The target is a head decoration protein from Brucella, possibly a single domain of it. The binding site combines its N-terminal stretch with nearby loops and a short helix.

Target sequence: MPELIMTPRDEAFLLTEANGFRSRDTITLKQSVSPYLPGSVVALVTGKYELATATNLDDGDEGLAGDLAIVARYTDAIAGDADAAAITGDAEVKDSELVLDGSIDIDDVVPLLAAKGIKVRGTV

The starting design, a 90-residue minibinder: GFIIEVRYLEINKKGNIIGKQESITFTIPGVESIIALLYYLQDEYDLDLDLENLSEEEEAEMLHDVLWFNIENLRDQGFLVTEIRLTQVN

Backbone model:
Amino acid sequence: MPELIMTPRDEAFLLTEANGFRSRDTITLKQSVSPYLPGSVVALVTGKYELATATNLDDGDEGLAGDLAIVARYTDAIAGDADAAAITGDAEVKDSELVLDGSIDIDDVVPLLAAKGIKVRGTV
Amino acid sequence: GFIIEVRYLEINKKGNIIGKQESITFTIPGVESIIALLYYLQDEYDLDLDLENLSEEEEAEMLHDVLWFNIENLRDQGFLVTEIRLTQVN
């Protein structure tokens, strides 16, 4: 066996989701030098999602705003943009399992996720 | 033996990403198969694993669980592991 690659468990952040996969879409993740992980909070920028940051969520005097999604599984986009399954609404997720950029905090994303029907819960 | 590459992101005290992906590599010499590696890890970490009659798929899943569980303390040290790569070498 030449190589075995082990990545974080899929969907560890997910507590519940709506029936019929209403909570999910396939999204395009922008090429990145680092992989996207299960639980990565990503923001829509010009038709593609990338890790949400204070910069790409900046809405001036309005604070932070944006269309957020949560990546469902490990996704390597180093060679180029990658399509991936993501939670886009109507779900409950564990706050401790979300993966955030260091420019933002969990409190910054909670209201933006709630606007999509994604409820962030504390440790159960 | 095996070469183990652990890829990780640096995180701050809140657990949020502050750096680029980096890696470290180390070797476990003298171990010739996945099942032998599982016995080595069982002894090294004093684990109670059910290692009899595993398929190749079951060996890989068990190894995933064992390695991933034992590296979770790296978050407390400021590292979020993104990937572990295992290569068998002669």
């Amino acid at each position: 066996m030449p190589e075995l690659i082990m990545t974080p468990r899929d969907e560890a952040f997910l507590l519940t989701e709506a029936n019929g996969f209403r909570s999910r879409d396939t999204i395009t993740l922008k090429q990145s030098v680092s992989p996207y992980l299960p639980g990565s909070v990503v923001a829509l920028v010009t038709g593609k999602y990338e890790l949400a940051t204070a910069t790409n969520l900046d809405d001036g005097d309005e604070g932070l705003a944006g269309d957020l999604a949560i990546v469902a599984r490990y996704t390597d986009a180093i060679a180029g943009d990658a399509d991936a399954a993501a939670i886009t609404g109507d779900a409950e997720v564990k706050d401790s399992e979300l993966v955030l950029d260091g420019s933002i905090d969990i409190d910054d994303v909670v209201p933006l996720l709630a606007a999509k029907g994604i409820k962030v819960r504390g440790t159960v | 033996g095996f070469i183990i590459e652990v890829r990780y992101l640096e995180i701050n005290k809140k657990g949020n990403i502050i750096g680029k992906q980096e890696s470290i590599t180390f070797t476990i010499p003298g171990v010739e198969s996945i099942i032998a590696l599982l016995y080595y890890l069982q002894d090294e970490y004093d684990l109670d694993l059910d290692l009899e009659n595993l398929s190749e798929e079951e060996e890989a899943e068990m190894l995933h669980d064992v390695l991933w569980f034992n590296i979770e303390n790296l978050r407390d040290q400021g590292f979020l592991v993104t990937e572990i790569r295992l290569t068998q070498v002669n």

Initially, the binder's fourth strand pairs with target L4 and M6, its second helix lies against target M6 to R9, and its second strand pairs with the target loop around L100. All structures and binding outcomes here are computed by prediction, and none is measured in a laboratory. Each variant alters the current lead, beginning with this design, and changed positions always belong to the binder.

Q: What follows from I to H at position 17, H to L at 64 and I to W at 84?

A: The variant is a far poorer predicted binder and is discarded. Originally, I17 touches target V99, H64 hydrogen-bonds to target T7 and R9, and I84 pairs with target M6. The new complex cannot be modelled reliably, so no single change can be blamed.

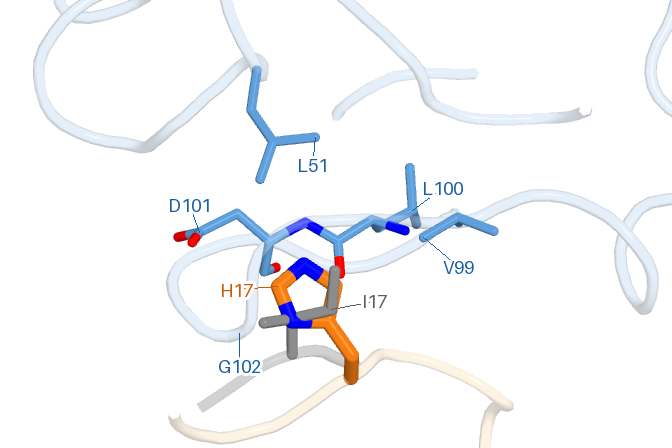
I to H at position 17 near target V99, L100 and G102, with the old side chain gray, the new one orange and target residues blue. These views use one predicted model apiece and draw its polar contacts as dashes; the discussion ignores those that don't recur across predictions.

Q: How do N to W at position 16 and W to Y at 68 fare?

A: The predicted effect is strongly negative, so neither is kept. In the lead, N16 hydrogen-bonds to the backbone of target I104, and W68 covers target M6, T7 and P8. Tryptophan may be too bulky to replace the asparagine, but the variant's placement is too uncertain to tell.

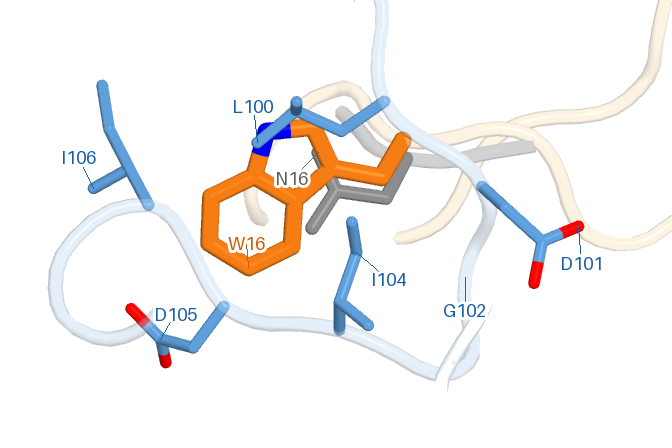
N to W at position 16 near target L100, I104 and D105.

Q: What about H to K at position 64 with L to I at 86?

A: This is a better predicted binder and becomes the current lead. On the fourth strand, I86 retains leucine's backbone pairing with target L4 and also reaches target M6. On the second helix, K64 still touches M6 but gives up histidine's hydrogen bonds to target T7 and R9, while binder D65 loses its salt bridge to R9. Those polar links appear dispensable.

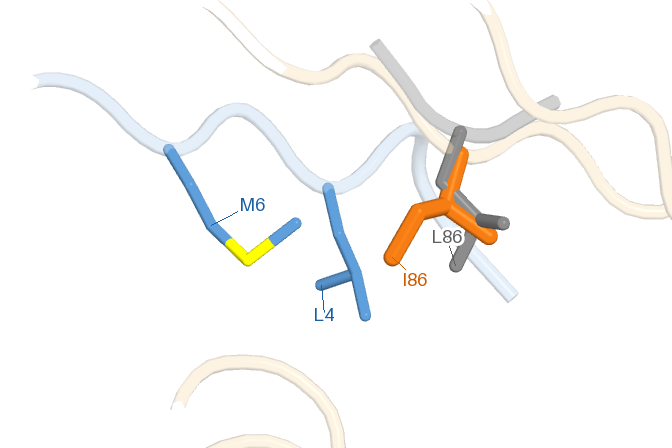
L to I at position 86 beside target L4 and M6.

Q: What happens with I to G at position 34, L to V at 80 and R to L at 85?

A: A much poorer predicted binder results, with no dependable docking, and the lead stands. Beforehand, I34 touches target M1, L80 meets target L37 and V99, and R85 forms a salt bridge with target E3. Leucine cannot pair charges and glycine tends to destabilize helices, so several causes are plausible.

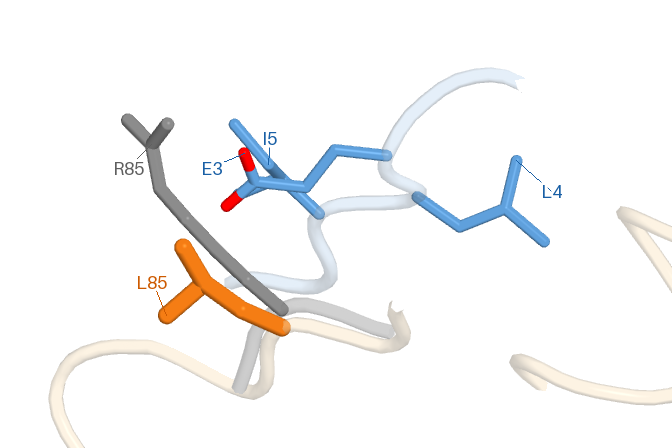
R to L at position 85 near target E3, L4 and I5.

Q: How does the design respond to I to V at position 34, W to Y at 68 and I to M at 71?

A: The predicted effect is positive, and all three carry forward. V34 keeps the contact with target M1. Y68 stays against target M6 and P8, adding R9 and a hydrogen bond to the T7 backbone. Where I71 had no lasting contact, the longer, flexible methionine reaches target M6, T7 and P8. Binder R75 also gains a salt bridge to target E97. Credit is shared, but Y68 is evidently tolerable, which casts suspicion on W16 in the earlier pair.

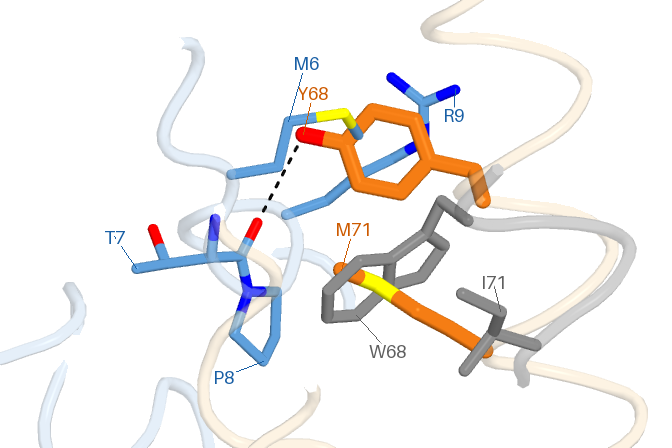
W to Y at position 68 and I to M at 71 along target M6 to R9.

Q: What comes of R to K at position 7 and F to K at 26?

A: The variant is a better predicted binder and takes over as the current lead. Neither strand position steadily touches the target, before or after. Binder L63 newly meets target M1, but the contacts offer no clear explanation.

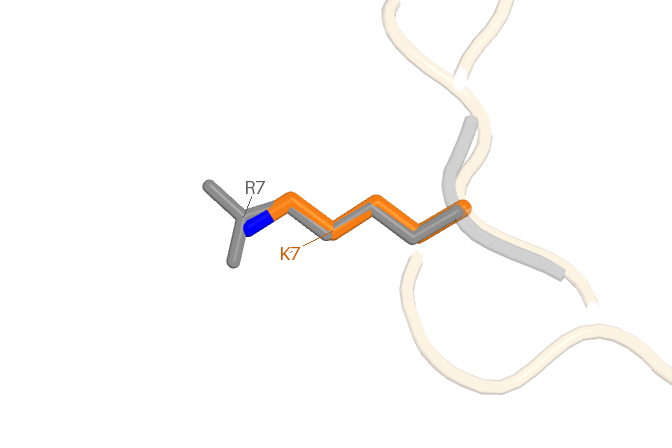
R to K at position 7, with no target residue close enough to draw.

Q: What do A to M at position 60, L to S at 67 and E to Q at 83 do?

A: Together they have a positive predicted effect and enter the current lead. M60 reaches target L4, which alanine did not, plausibly extending the hydrophobic contact. S67 still touches target M6, and Q83 keeps glutamate's contacts with target I5 and T7 without the charge. Binder R75 and T87 gain hydrogen bonds to the target's S96 backbone and E3, respectively, while Y68 loses its bond to target T7.

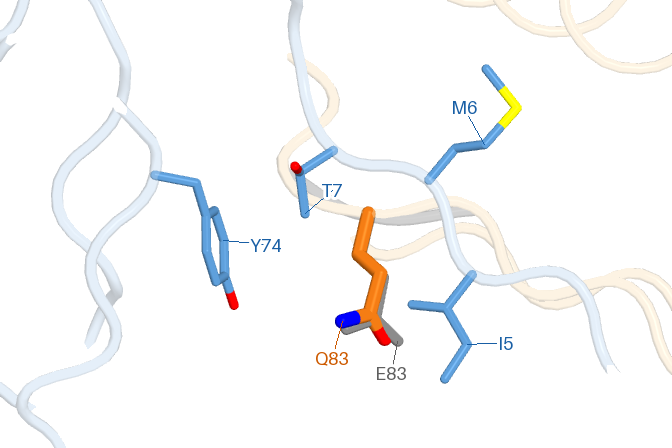
E to Q at position 83 near target I5, T7 and Y74.

Q: Where do L to I at position 9 and S to N at 67 leave the design?

A: The predicted effect is neutral, and the current lead stays. Position 9 only grazes the target loop around S34 with either residue. N67 touches target M6 just as serine does, suggesting some latitude there.

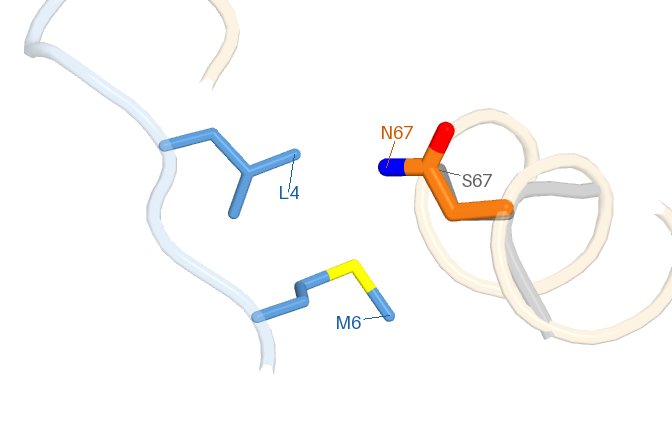
S to N at position 67 near target L4 and M6.

Q: What is the result of L to V at position 63, T to A at 82 and T to K at 87?

A: This is a far poorer predicted binder and is dropped. L63 lay against target M1 and L4, whereas valine only skims L4. A82 merely brushes target P35 and L37, where threonine nestled, and K87 loses the hydrogen bond to target E3. Binder K64 and Y68 leave target M6 while binder L38 and L49 meet it, suggesting a rearranged interface.

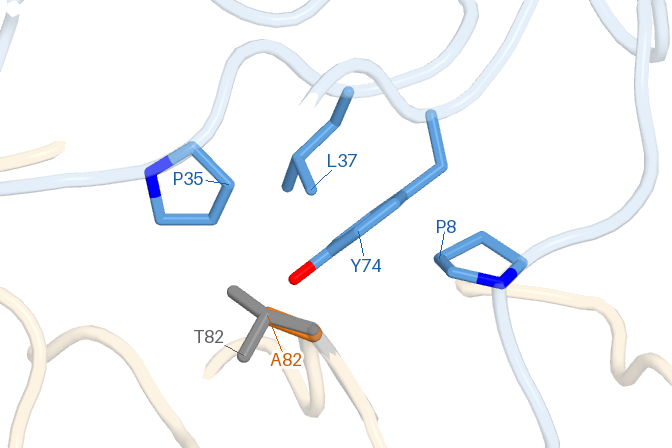
T to A at position 82 near target P35, L37 and Y74.

Q: How do I to L at position 17 and R to E at 75 work out?

A: The predicted effect is negative, leaving the lead in place. L17 preserves the contact with target V99 and the backbone pairing with target L100 and G102. E75 loses arginine's salt bridge to target E97 and its hydrogen bonds to the target backbone at S96 and L98. Swapping positive for negative charge near a glutamate seems the likelier cause.

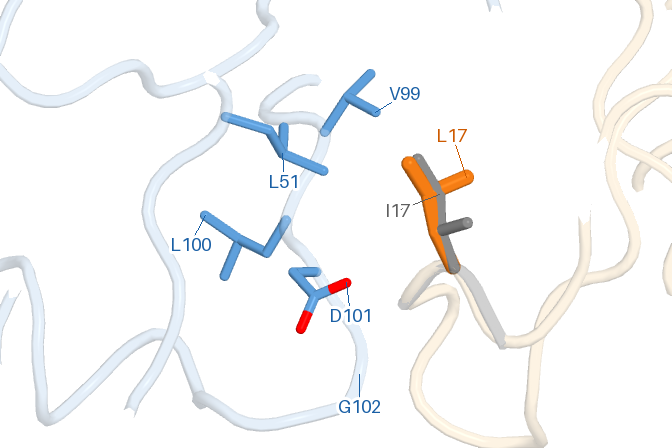
I to L at position 17 beside target V99, L100 and G102.

Q: What about I to Y at position 17 with V to F at 81?

A: The pair gives a much poorer predicted binder and is set aside. Y17 keeps isoleucine's contacts and adds packing with target L51 and L100. F81 presses against target T7 and P8, where valine only grazed P8, but binder M71 loses target M6 and T7. The rings may crowd the interface despite their added contacts.

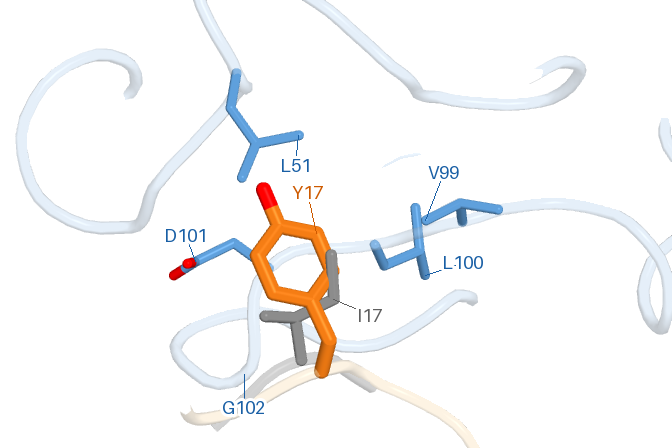
I to Y at position 17 near target L51, V99 and L100.

Q: What follows from R to I at position 75 and R to W at 85?

A: The predicted effect is negative, and both arginines stay. I75 cannot make the polar links to target S96, E97 and L98. W85 still lies against target E3 and I5, but a hydrogen bond replaces the salt bridge to E3, and binder T87 loses its own bond to E3. Either lost charge pair could matter.

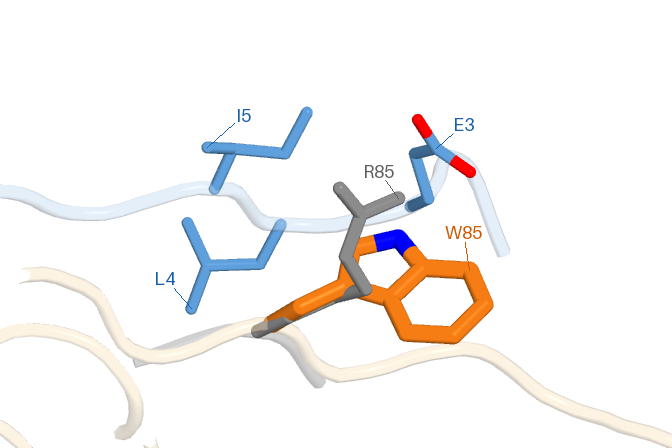
R to W at position 85 beside target E3 and I5.

Q: How do I to V at position 17, M to L at 60 and R to S at 75 fare?

A: They make a poorer predicted binder and are not kept. The shorter V17 maintains backbone pairing but no longer reaches target V99. Position 60 trades target L4 for M1, and S75 loses arginine's hold on target S96 to L98. Each loss may contribute.

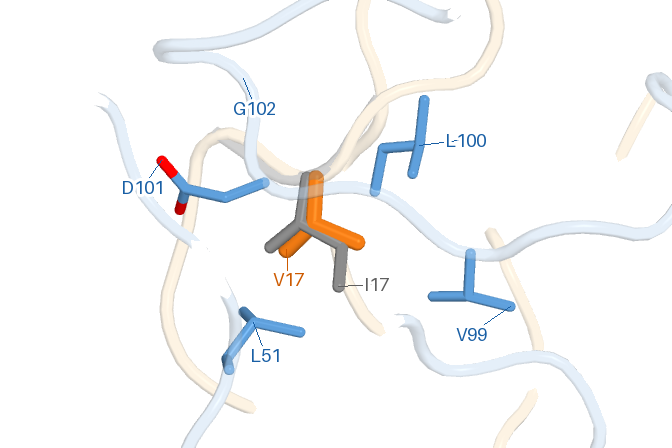
I to V at position 17 near target V99, L100 and G102.

Q: What happens with R to I at position 75 and V to F at 81?

A: The predicted effect is negative, so the lead is unchanged. I75 again lacks arginine's links to target S96 to L98. F81 again meets target T7 and P8 while binder M71 loses target M6 and T7. That repetition suggests the phenylalanine displaces the methionine.

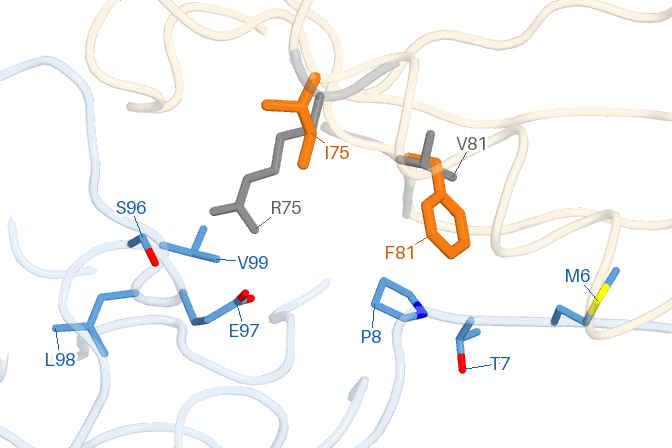
V to F at position 81 and R to I at 75 near target M6 to P8 and S96 to V99.

Q: What comes of I to P at position 18, Y to F at 68 and L to P at 80?

A: The outcome is a far poorer predicted binder, with no trustworthy placement, and it is discarded. In the lead, I18 grazes target G102, Y68 touches target M6 and R9, and L80 meets target L37 and V99. Proline could distort the loop at 18 or the strand at 80, so the loss of tyrosine's hydroxyl cannot be judged separately.

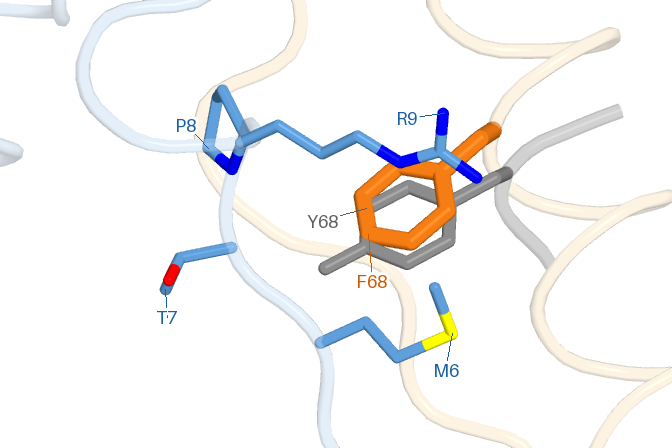
Y to F at position 68 near target M6 to R9.

Q: What do T to D at position 82 and R to Y at 85 do?

A: Their predicted effect is negative, and neither is adopted. D82 keeps threonine's contacts with target P35 and L37 but puts a charge against these nonpolar residues, probably a poor match. Y85, like tryptophan earlier, hydrogen-bonds to target E3 without arginine's salt bridge, and binder T87 again loses its bond to E3.

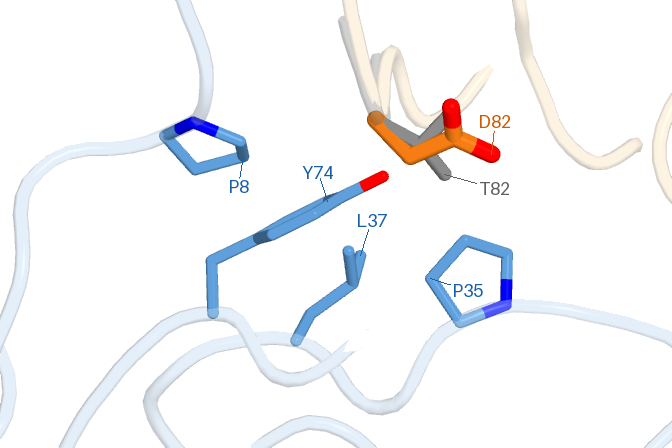
T to D at position 82 beside target P35 and L37.

Q: How does the design respond to K to H at position 64 and Y to M at 68?

A: It becomes a poorer predicted binder, and the lead stands. H64 keeps target M6 but loses lysine's contact with target L4. M68 only skims target T7 and R9, where tyrosine rested against M6 and R9. Binder I84 and I86 gain contact with M6, apparently without compensating.

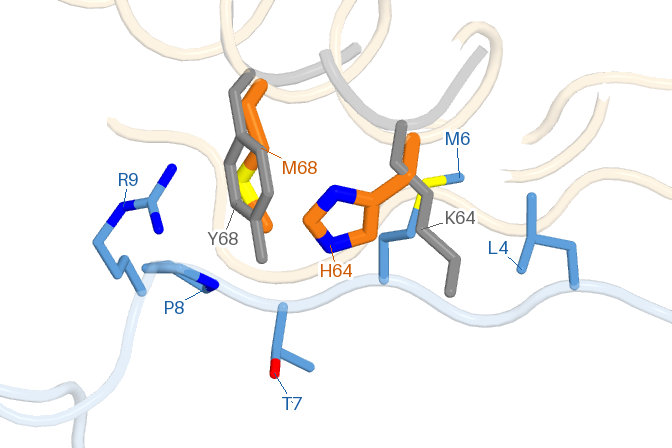
Y to M at position 68 and K to H at 64 near target L4, M6 and R9.

The best design overall is the variant that introduced M60, S67 and Q83. It also carries K7, K26, V34, K64, Y68, M71 and I86, and is a far better predicted binder than the start, with a confidently modelled interface.

Final sequence: GFIIEVKYLEINKKGNIIGKQESITKTIPGVESVIALLYYLQDEYDLDLDLENLSEEEEMEMLKDVSYFNMENLRDQGFLVTQIRITQVN

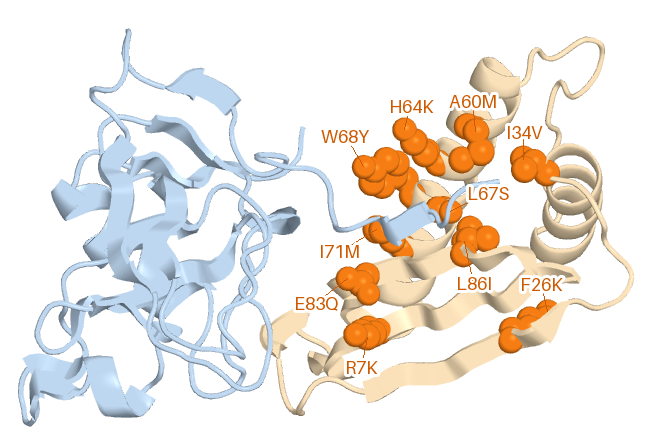
The final complex, with the target pale blue, the binder pale orange and side chains that differ from the start as orange spheres.

Because the changes came in groups, preferences at single positions are inferences. The predictions favor a binder that grips the target's N-terminal stretch, with backbone pairing from binder I84 and I86 and hydrophobic cover for target M1, L4 and M6. Binder M60, L63, the long side chain of K64, aromatic Y68 and M71 supply much of that cover, while position 67 accepts a small polar residue.

They also favor arginine at binder positions 75 and 85, facing target E97 and E3, with T87 hydrogen-bonding to E3. Binder N16 and I17 suit the target loop around L100, while L80 and uncharged T82 suit the patch around target L37. The predictions argue against removing either arginine, placing bulky rings at 16, 17, 81 or 84, shortening the side chains at 63, 80 or 82, and introducing proline at 18 or 80.